Substitutions in a helical minibinder against a putative cytoplasmic protein from Alcanivoracaceae

Target sequence: MALSATIYHASLDIADSDRNFYGHERLTLALHPSETAERMVARLLAWCLFNDQLDPPLTFGSGISTPNEPDLWRRDLLDNVQHWIDVGEPDADRVRKACLRSKRVTVLPYGRAWAQWWKRHEKDISRMERADVIALPWQEVGTLATALPRTFTWQVNTSDGALYIVDHRGEMTTLHPDVIKPFAG

Starting binder sequence (92 residues): RRRSSSSRRRRRRRRRRREYRRQLDNMSPEEKVSFAKNIWLNVKFALAFKDKMSKKTIKKHIENFKIVAELLGYDELAEYAQKLLEEVEKEN

A model of the two together, with the target as the first chain:
């Protein structure tokens, strides 16, 4: 707790009809001491939404919002950033710098007040052709983060852009990502 | 104007069927069974989440399974899928 991350092990039983992949995936998530369970769940949801089974694969970054690393990214063999994914509410300067390095940048706000963040940055980010913004519903993120054990299993179906999850407690949660700014290019 | 909405639906179904046939033709018998089971997983989720998943998406999953079952010669499963479609059509 004091100086090191808490390690979580997620087992995902996946039926992704949108990208036509089905399987069992095991992920290790490091919860940073200053990170909330909700933020870690947002990172896991981002993986479910954007894992496309490409090689090299989508991976988690090593820290929280560090200048040189996103929360998740996919790089090619030449280290070109194909997809930069931040969960939360980065300022426009961080998004702009990410767009200079990346073929696509996705921002996934998950907080209750994300609209206030968007109002502050909407003008700048809307001009960035490489950036999209997809809000995760805060209530469902909070539900999925509730009583999350260190080792857990979710069953996840992706259909028409929505996630249908049987979570670690056996509860059924439906999550509709809200596309605030679609990817232009 | 090309075709009516009913005609467009039939054309889309034919395209989907061709896509599945192409995929299945590249599979071993074991892979075909696994593929059918994976497509069925979408139906299982749709039935479990029927109050939350849209009727359009539920029908799409059942129709996709029916097509795969037909292509693989699983006639009883294709008829079961048709029964499920009719049940979903009756619900508001």
């Amino acid at each position: 707790m004091a100086l090191s991350a808490t390690i979580y092990h997620a087992s995902l039983d996946i039926a992704d009809s949108d990208r036509n992949f089905y399987g069992h995936e095991r992920l290790t998530l490091a919860l940073h001491p200053s990170e909330t369970a909700e933020r870690m769940v947002a990172r896991l949801l981002a993986w479910c939404l954007f894992n496309d089974q490409l090689d090299p694969p989508l991976t988690f970054g090593s820290g929280i919002s560090t200048p040189n690393e996103p929360d998740l990214w996919r790089r090619d063999l030449l280290d070109n950033v194909q997809h930069w994914i931040d969960v939360g509410e980065p300022d426009a300067d961080r998004v702009r710098k990410a767009c200079l390095r990346s073929k696509r940048v996705t921002v996934l706000p998950y907080g209750r007040a994300w609209a206030q963040w968007w109002k502050r940055h909407e003008k700048d980010i809307s001009r960035m052709e490489r950036a999209d913004v997809i809000a995760l519903p805060w209530q469902e993120v909070g539900t999925l983060a509730t009583a999350l054990p260190r080792t857990f299993t979710w069953q996840v179906n992706t259909s028409d852009g929505a996630l249908y999850i049987v979570d670690h407690r056996g509860e059924m949660t439906t999550l509709h990502p809200d596309v605030i700014k679609p990817f232009a290019g | 104007r090309r075709r009516s909405s009913s005609s467009r639906r039939r054309r889309r179904r034919r395209r989907r069927r061709r896509e599945y046939r192409r995929q299945l033709d590249n599979m071993s018998p074991e892979e075909k069974v696994s593929f059918a089971k994976n497509i069925w997983l979408n139906v299982k989720f749709a039935l479990a989440f029927k109050d939350k998943m849209s009727k359009k998406t539920i029908k799409k999953h059942i129709e996709n399974f029916k097509i795969v079952a037909e292509l693989l010669g699983y006639d009883e499963l294709a008829e079961y899928a048709q029964k499920l479609l009719e049940e979903v059509e009756k619900e508001n």

The site lay mostly on strands of the target. It ran from A15 and Y22 across Q155, V156 and N157 to a largely hydrophobic patch of Y164, I165, V166 and M172, with S159 and the loop residue D160 offering polar partners. The binder met it mainly with its second and third helices. All structures and effects on binding were a prediction model's estimates, and none was measured. Each candidate was made from, and compared with, the best design so far, called the template. Substitutions always refer to the binder.

The first candidate carried F35Y+N38Q+T57S+K60A. In the template, F35 had no steady target contact, N38 rested on target Y22, and T57 and K60 held target D160 by a hydrogen bond and a salt bridge, respectively. Predicted binding deteriorated sharply, and the model could not place the binder with confidence. Alanine cannot form a salt bridge, which may have contributed, but no single substitution could be blamed.

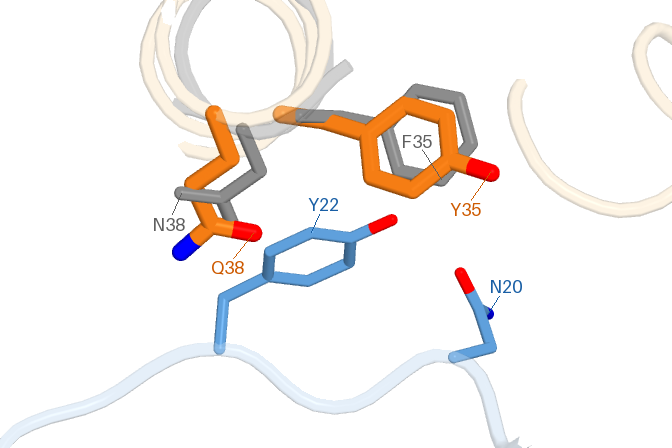
N38Q and F35Y laid onto the template's pose near target N20 and Y22, with old side chains in gray, new ones in orange and target residues in blue. Only one of the repeated predictions is pictured each time, with dashes for its possible hydrogen bonds; only those that persist from model to model count as bonds in the text.

Q23H+N38R+F45T+T57N altered a residue that grazed target N20 (Q23), the contacts with target Y22 (N38) and D160 (T57), and F45, whose ring lay across target A15, Q155, V156 and N157. With this set, modelled binding became far worse, and no reliable pose emerged. Threonine could have covered little of the surface under the ring, although its effect was not separable from the others.

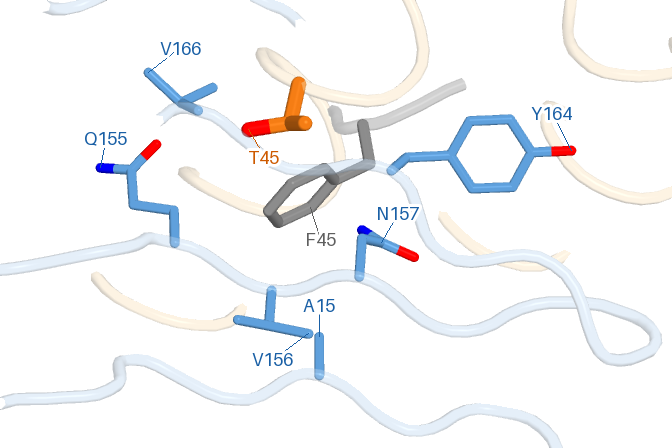
F45T beside target A15, Q155, V156 and N157.

N38I+F45I+K52E+T57S changed the same partners of target Y22, N157 and D160, together with K52, which only brushed target Y164 and T174. The predicted result was much poorer binding. The binder's placement was uncertain, so no new contacts could be read, and the loss belonged to the combination as a whole.

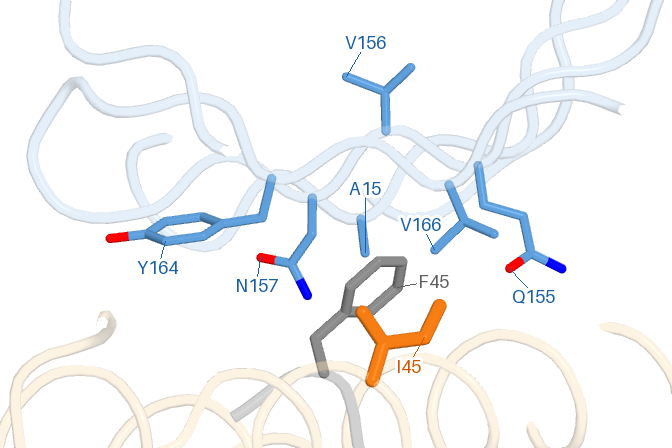
F45I with target A15, Q155, V156 and N157.

R12L replaced an arginine in the first helix that made no lasting contact with the target. Against the template, computed binding was a tie. Leucine did not engage the target either, which probably explained why removing the charge mattered so little. The template was retained.

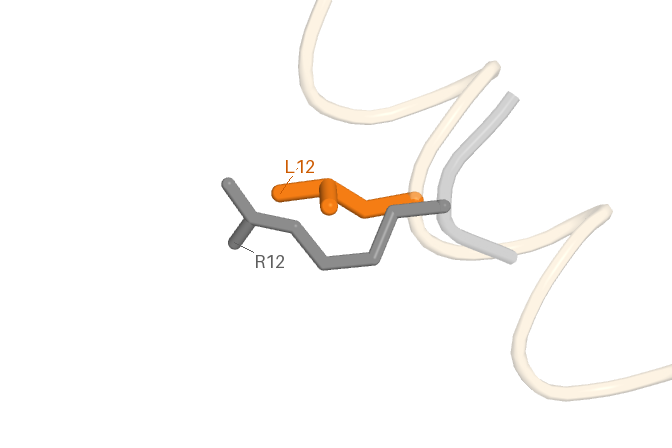
R12L, with no target residue close enough to be drawn.

F45M exchanged the ring lying on target A15, Q155, V156 and N157 for a flexible, unbranched side chain. Predicted binding deteriorated greatly. Methionine touched only N157, and binder N42 lost its hydrogen bond to that residue. Hydrophobic character alone was evidently not enough here: in this template, the shape of the side chain seemed to matter both for covering the strands and for keeping its neighbor in position.

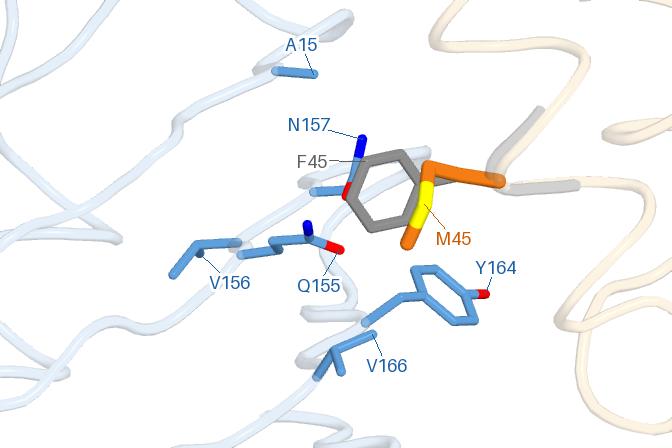
F45M facing target A15, Q155, V156 and N157.

F49W enlarged the aromatic residue seated on target Y164, I165, V166 and M172. In this case, binding was expected to worsen. Tryptophan kept only V166 and M172. Binder F45 picked up target Y164 and V166, and F35 reached target N20, but L41 left target A15, and N42 lost both its packing on Y22 and its hydrogen bond to N157. The larger ring probably fitted the patch less well and displaced the second helix.

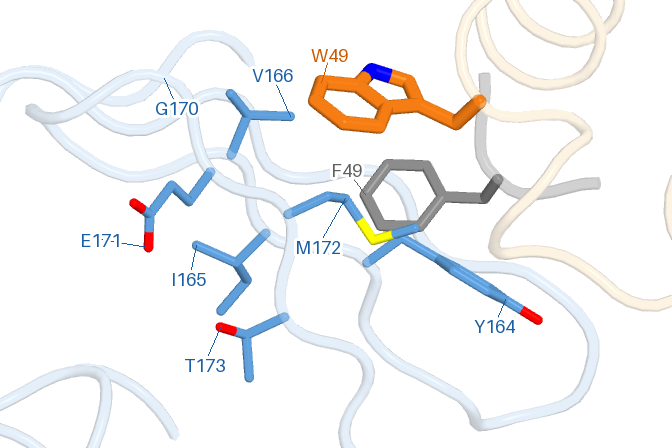
F49W at the patch formed by target Y164, I165, V166 and M172.

N38Y+F45S+M53W changed the residue on target Y22, the ring over target A15 and Q155 to N157, and the loop methionine that leaned on target Y164. The modelled outcome was far poorer binding, without a trustworthy pose. Serine may have left the strands uncovered, or the added bulk on either side may have fitted badly.

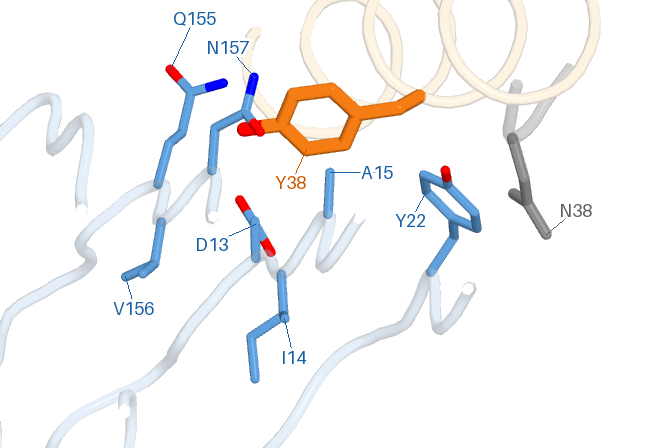
N38Y among target D13, I14, A15 and Y22.

Q23T+F49I+M53Y combined a change at the marginal contact with target N20 and changes to F49 and M53, which shared target Y164. In predicted binding, the template held a large advantage. The candidate could not be docked convincingly. Reshaping both residues on the hydrophobic patch at once was a plausible cause, though neither substitution was tested alone.

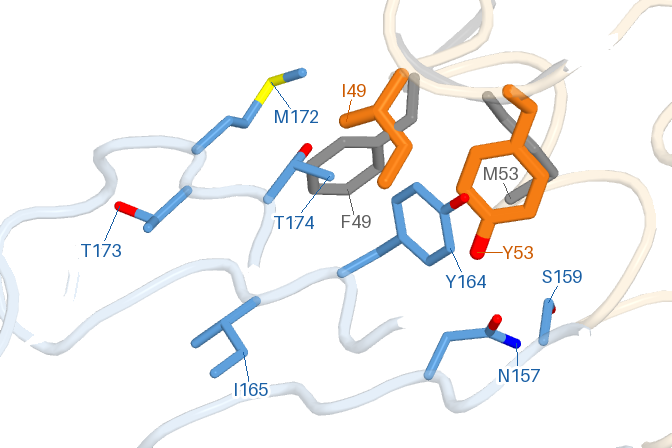
F49I and M53Y laid onto the template's pose near target Y164, I165 and M172.

L41V+F45Y+F49V+M53I replaced the binder's hydrophobic ridge, from L41 on target A15, through both phenylalanines, to M53 on target Y164. Computed binding fell steeply, and no dependable arrangement of the chains was found. Valine and isoleucine branch close to the backbone, so they may have lacked the necessary reach, and valine also tends to weaken helices.

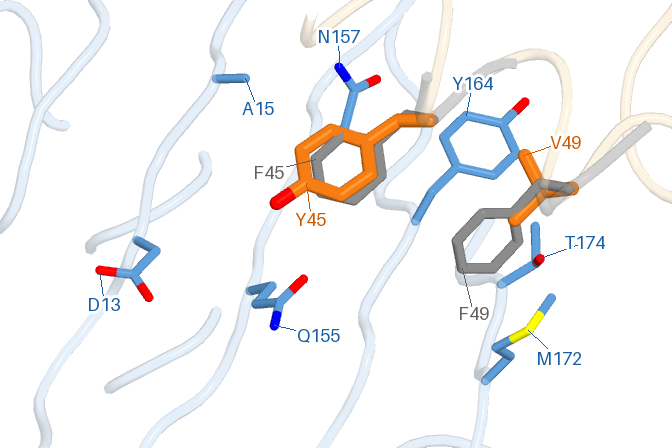
F45Y and F49V superimposed on the template's pose by target A15, N157, Y164 and M172.

L41Y+F45L+F49L+T57Q enlarged the residue on target A15, replaced the rings over target N157 and Y164 with leucines, and altered a hydrogen-bond partner of target D160. Here, binding was predicted to become much worse. The pose was again unresolved. So much repacking at once may have spoiled the fit, but this said little about any one substitution.

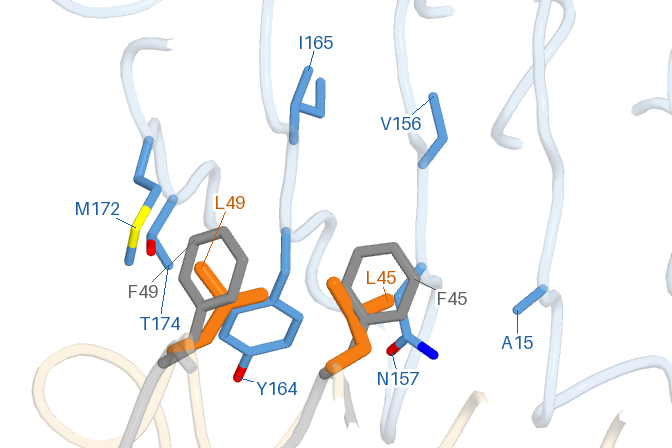
F49L and F45L set on the template's pose, with target A15, N157, Y164 and M172.

K52E alone reversed the charge of a lysine at the end of the second helix that had scarcely reached target Y164 and T174. The result was improved predicted binding. Glutamate settled against T174, and the shorter side chain may have suited this edge of the site, although the contacts did not show whether charge played a part. Its earlier failure in combination had therefore probably arisen from the accompanying changes. K52E was carried into the template.

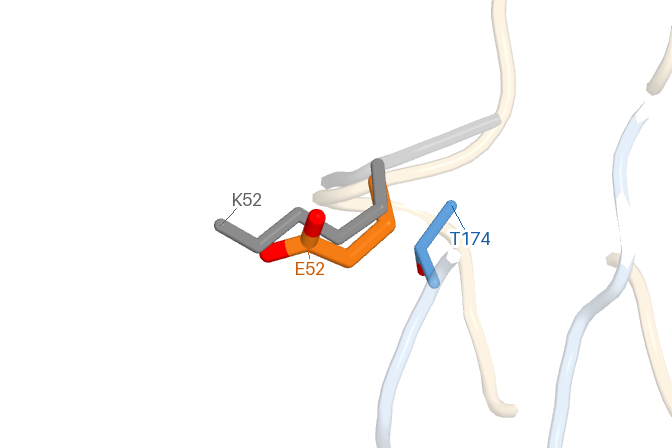
K52E next to target T174.

F35M replaced a phenylalanine in the second helix with no consistent target contact. Candidate and template were about level in modelled binding. Methionine also stayed clear of the target, presumably leaving the interface much as it was, and the substitution was not kept.

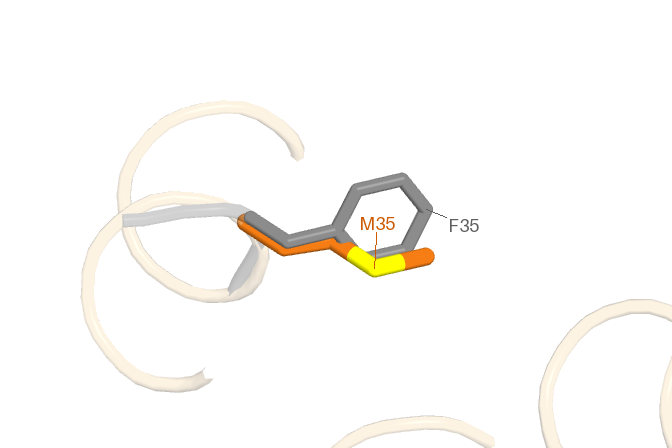
F35M, with no target residue within drawing range.

N38Y, made singly, put an aromatic ring in place of the asparagine resting on target Y22. Predicted binding deteriorated. Tyrosine still lay against Y22, binder I39 joined it there, and F45 gained target Y164, but N42 lost its packing on Y22. In this template the ring apparently rearranged the neighboring contacts without reaching any new target surface itself. The template remained the K52E design.

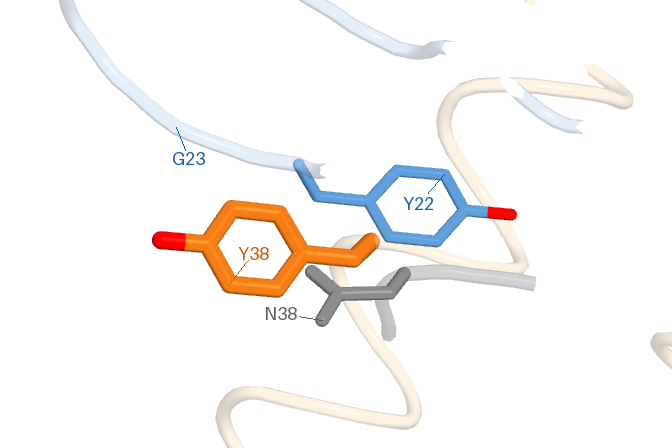
N38Y alongside target Y22 and G23.

N42S+F49H+T57V+H61Y altered the hydrogen bonds to target Y22 and N157 (N42), D160 (T57) and S159 (H61), as well as the ring on the hydrophobic patch (F49). With these changes, binding was computed to be far worse, and the model settled on no credible pose. Valine lacks the hydroxyl of threonine, and histidine is more polar than phenylalanine, so both polar and hydrophobic contacts may have suffered.

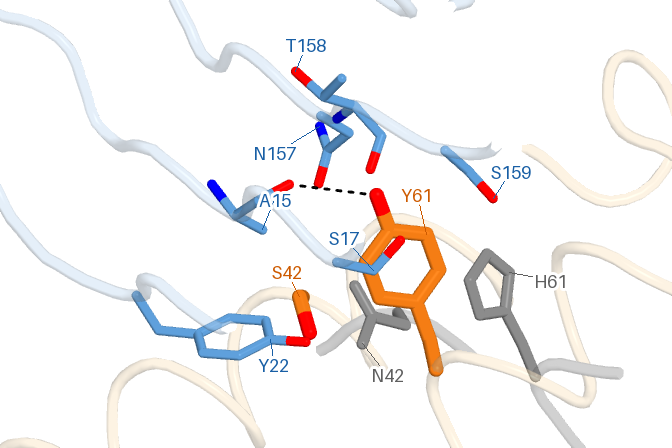
H61Y and N42S near target S17, Y22, N157 and S159.

D25E lengthened an acidic side chain in the first helix that had no stable partner on the target. Predicted binding was essentially unaffected. Glutamate found no partner either, as might be expected of a conservative change away from the interface, and the template stood.

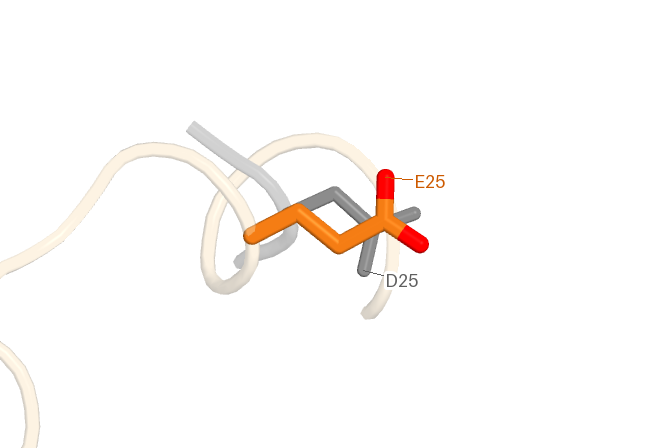
D25E, with no target residue near enough to appear.

The next candidate carried N42G+F45L+A48R+K60R. In the template, N42 hydrogen-bonded to target Y22 and N157, F45 covered target Q155, V156 and N157, A48 hardly reached target M172, and K60 paired with target D160. In modelled binding, the advantage went to the candidate, which became the template. The pose shifted. G42 bonded to N157 through its backbone, and L45 lay on Q155 and N157. R48 stretched over target V166 and M172 and hydrogen-bonded to the backbone of G170, while R60 kept the salt bridge and added a hydrogen bond to target S17. Binder Y20 gained packing and a hydrogen bond with target N20, and F35 reached target Y22.

Smaller residues at 42 and 45 may have let the helix reseat, while arginine, with its long nonpolar stem and polar tip, suited a hydrophobic patch bordered by a backbone carbonyl. No substitution could be credited individually, but phenylalanine at 45 was dispensable in this setting.

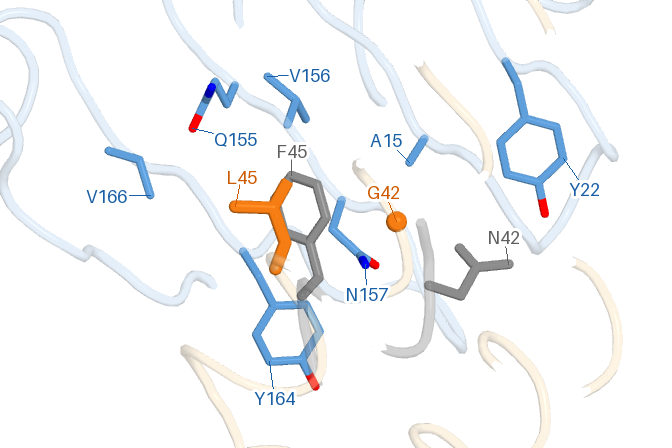
F45L and N42G opposite target A15, Y22, Q155 and N157.

Y20F+N38Y+H61N was built on that shifted pose. Binder Y20 had hydrogen-bonded to target N20 and lain on N20 and Y22. N38 had touched target Y22 and G23 and bonded to the backbone of I14 and G23, while H61 had rested on target S17 and bonded to N157 and S159. Predicted binding improved, and all three substitutions were kept. F20 retained the packing without the hydrogen bond, Y38 spread across target D13, Y22, G23 and H24, and N61 preserved the bonds to N157 and S159. Binder L41 lost target Q155, and R60 lost its bond to S17. The new pose may have given Y38 a broader surface than it found earlier, although the accompanying substitutions could also have accounted for the gain.

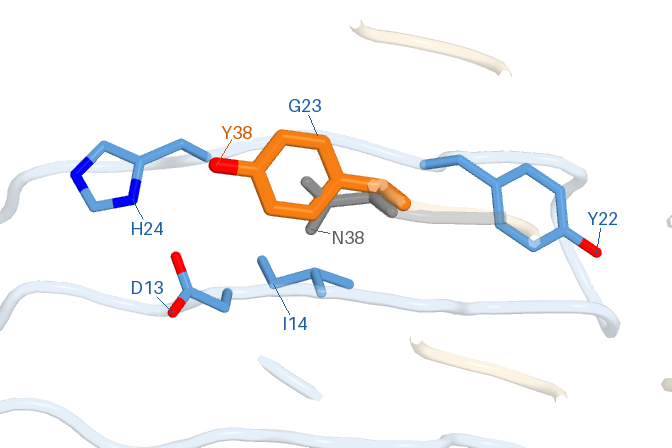
N38Y with target D13, Y22, G23 and H24.

This candidate was the best overall. It differed from the start by Y20F+N38Y+N42G+F45L+A48R+K52E+K60R+H61N, and was predicted to bind far better, with a confidently modelled interface.

Final binder sequence: RRRSSSSRRRRRRRRRRREFRRQLDNMSPEEKVSFAKYIWLGVKLALRFKDEMSKKTIKRNIENFKIVAELLGYDELAEYAQKLLEEVEKEN

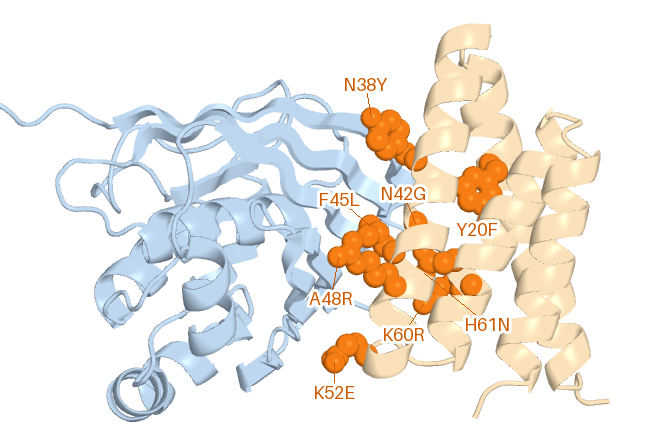
The final complex, with the target in pale blue, the binder in pale orange and the side chains that differ from the start as orange spheres.

Taken together, the predictions favored a second helix that covered the target's strands with well-fitted nonpolar surface. Phenylalanine at binder position 49 suited target Y164, I165, V166 and M172, flanked by arginine at 48, methionine at 53 and glutamate at 52, the only substitution that helped on its own. Over target Q155 and N157, position 45 needed a shape matched to its surroundings: phenylalanine in the starting pose, or leucine in the shifted pose with glycine at 42. Around target Y22, the best design placed aromatic residues at 20, 35 and 38. Its third helix supplied the polar contacts, with threonine at 57 and a positive charge at 60 for target D160, and a hydrogen-bonding residue at 61 for N157 and S159.

The predictions disfavored methionine at 45, tryptophan at 49, and tyrosine at 38 introduced alone before the pose shifted. Every combination that replaced F49 or T57 also fared badly, although neither change was isolated in those sets. Substitutions at binder positions that did not touch the target offered no computed gain.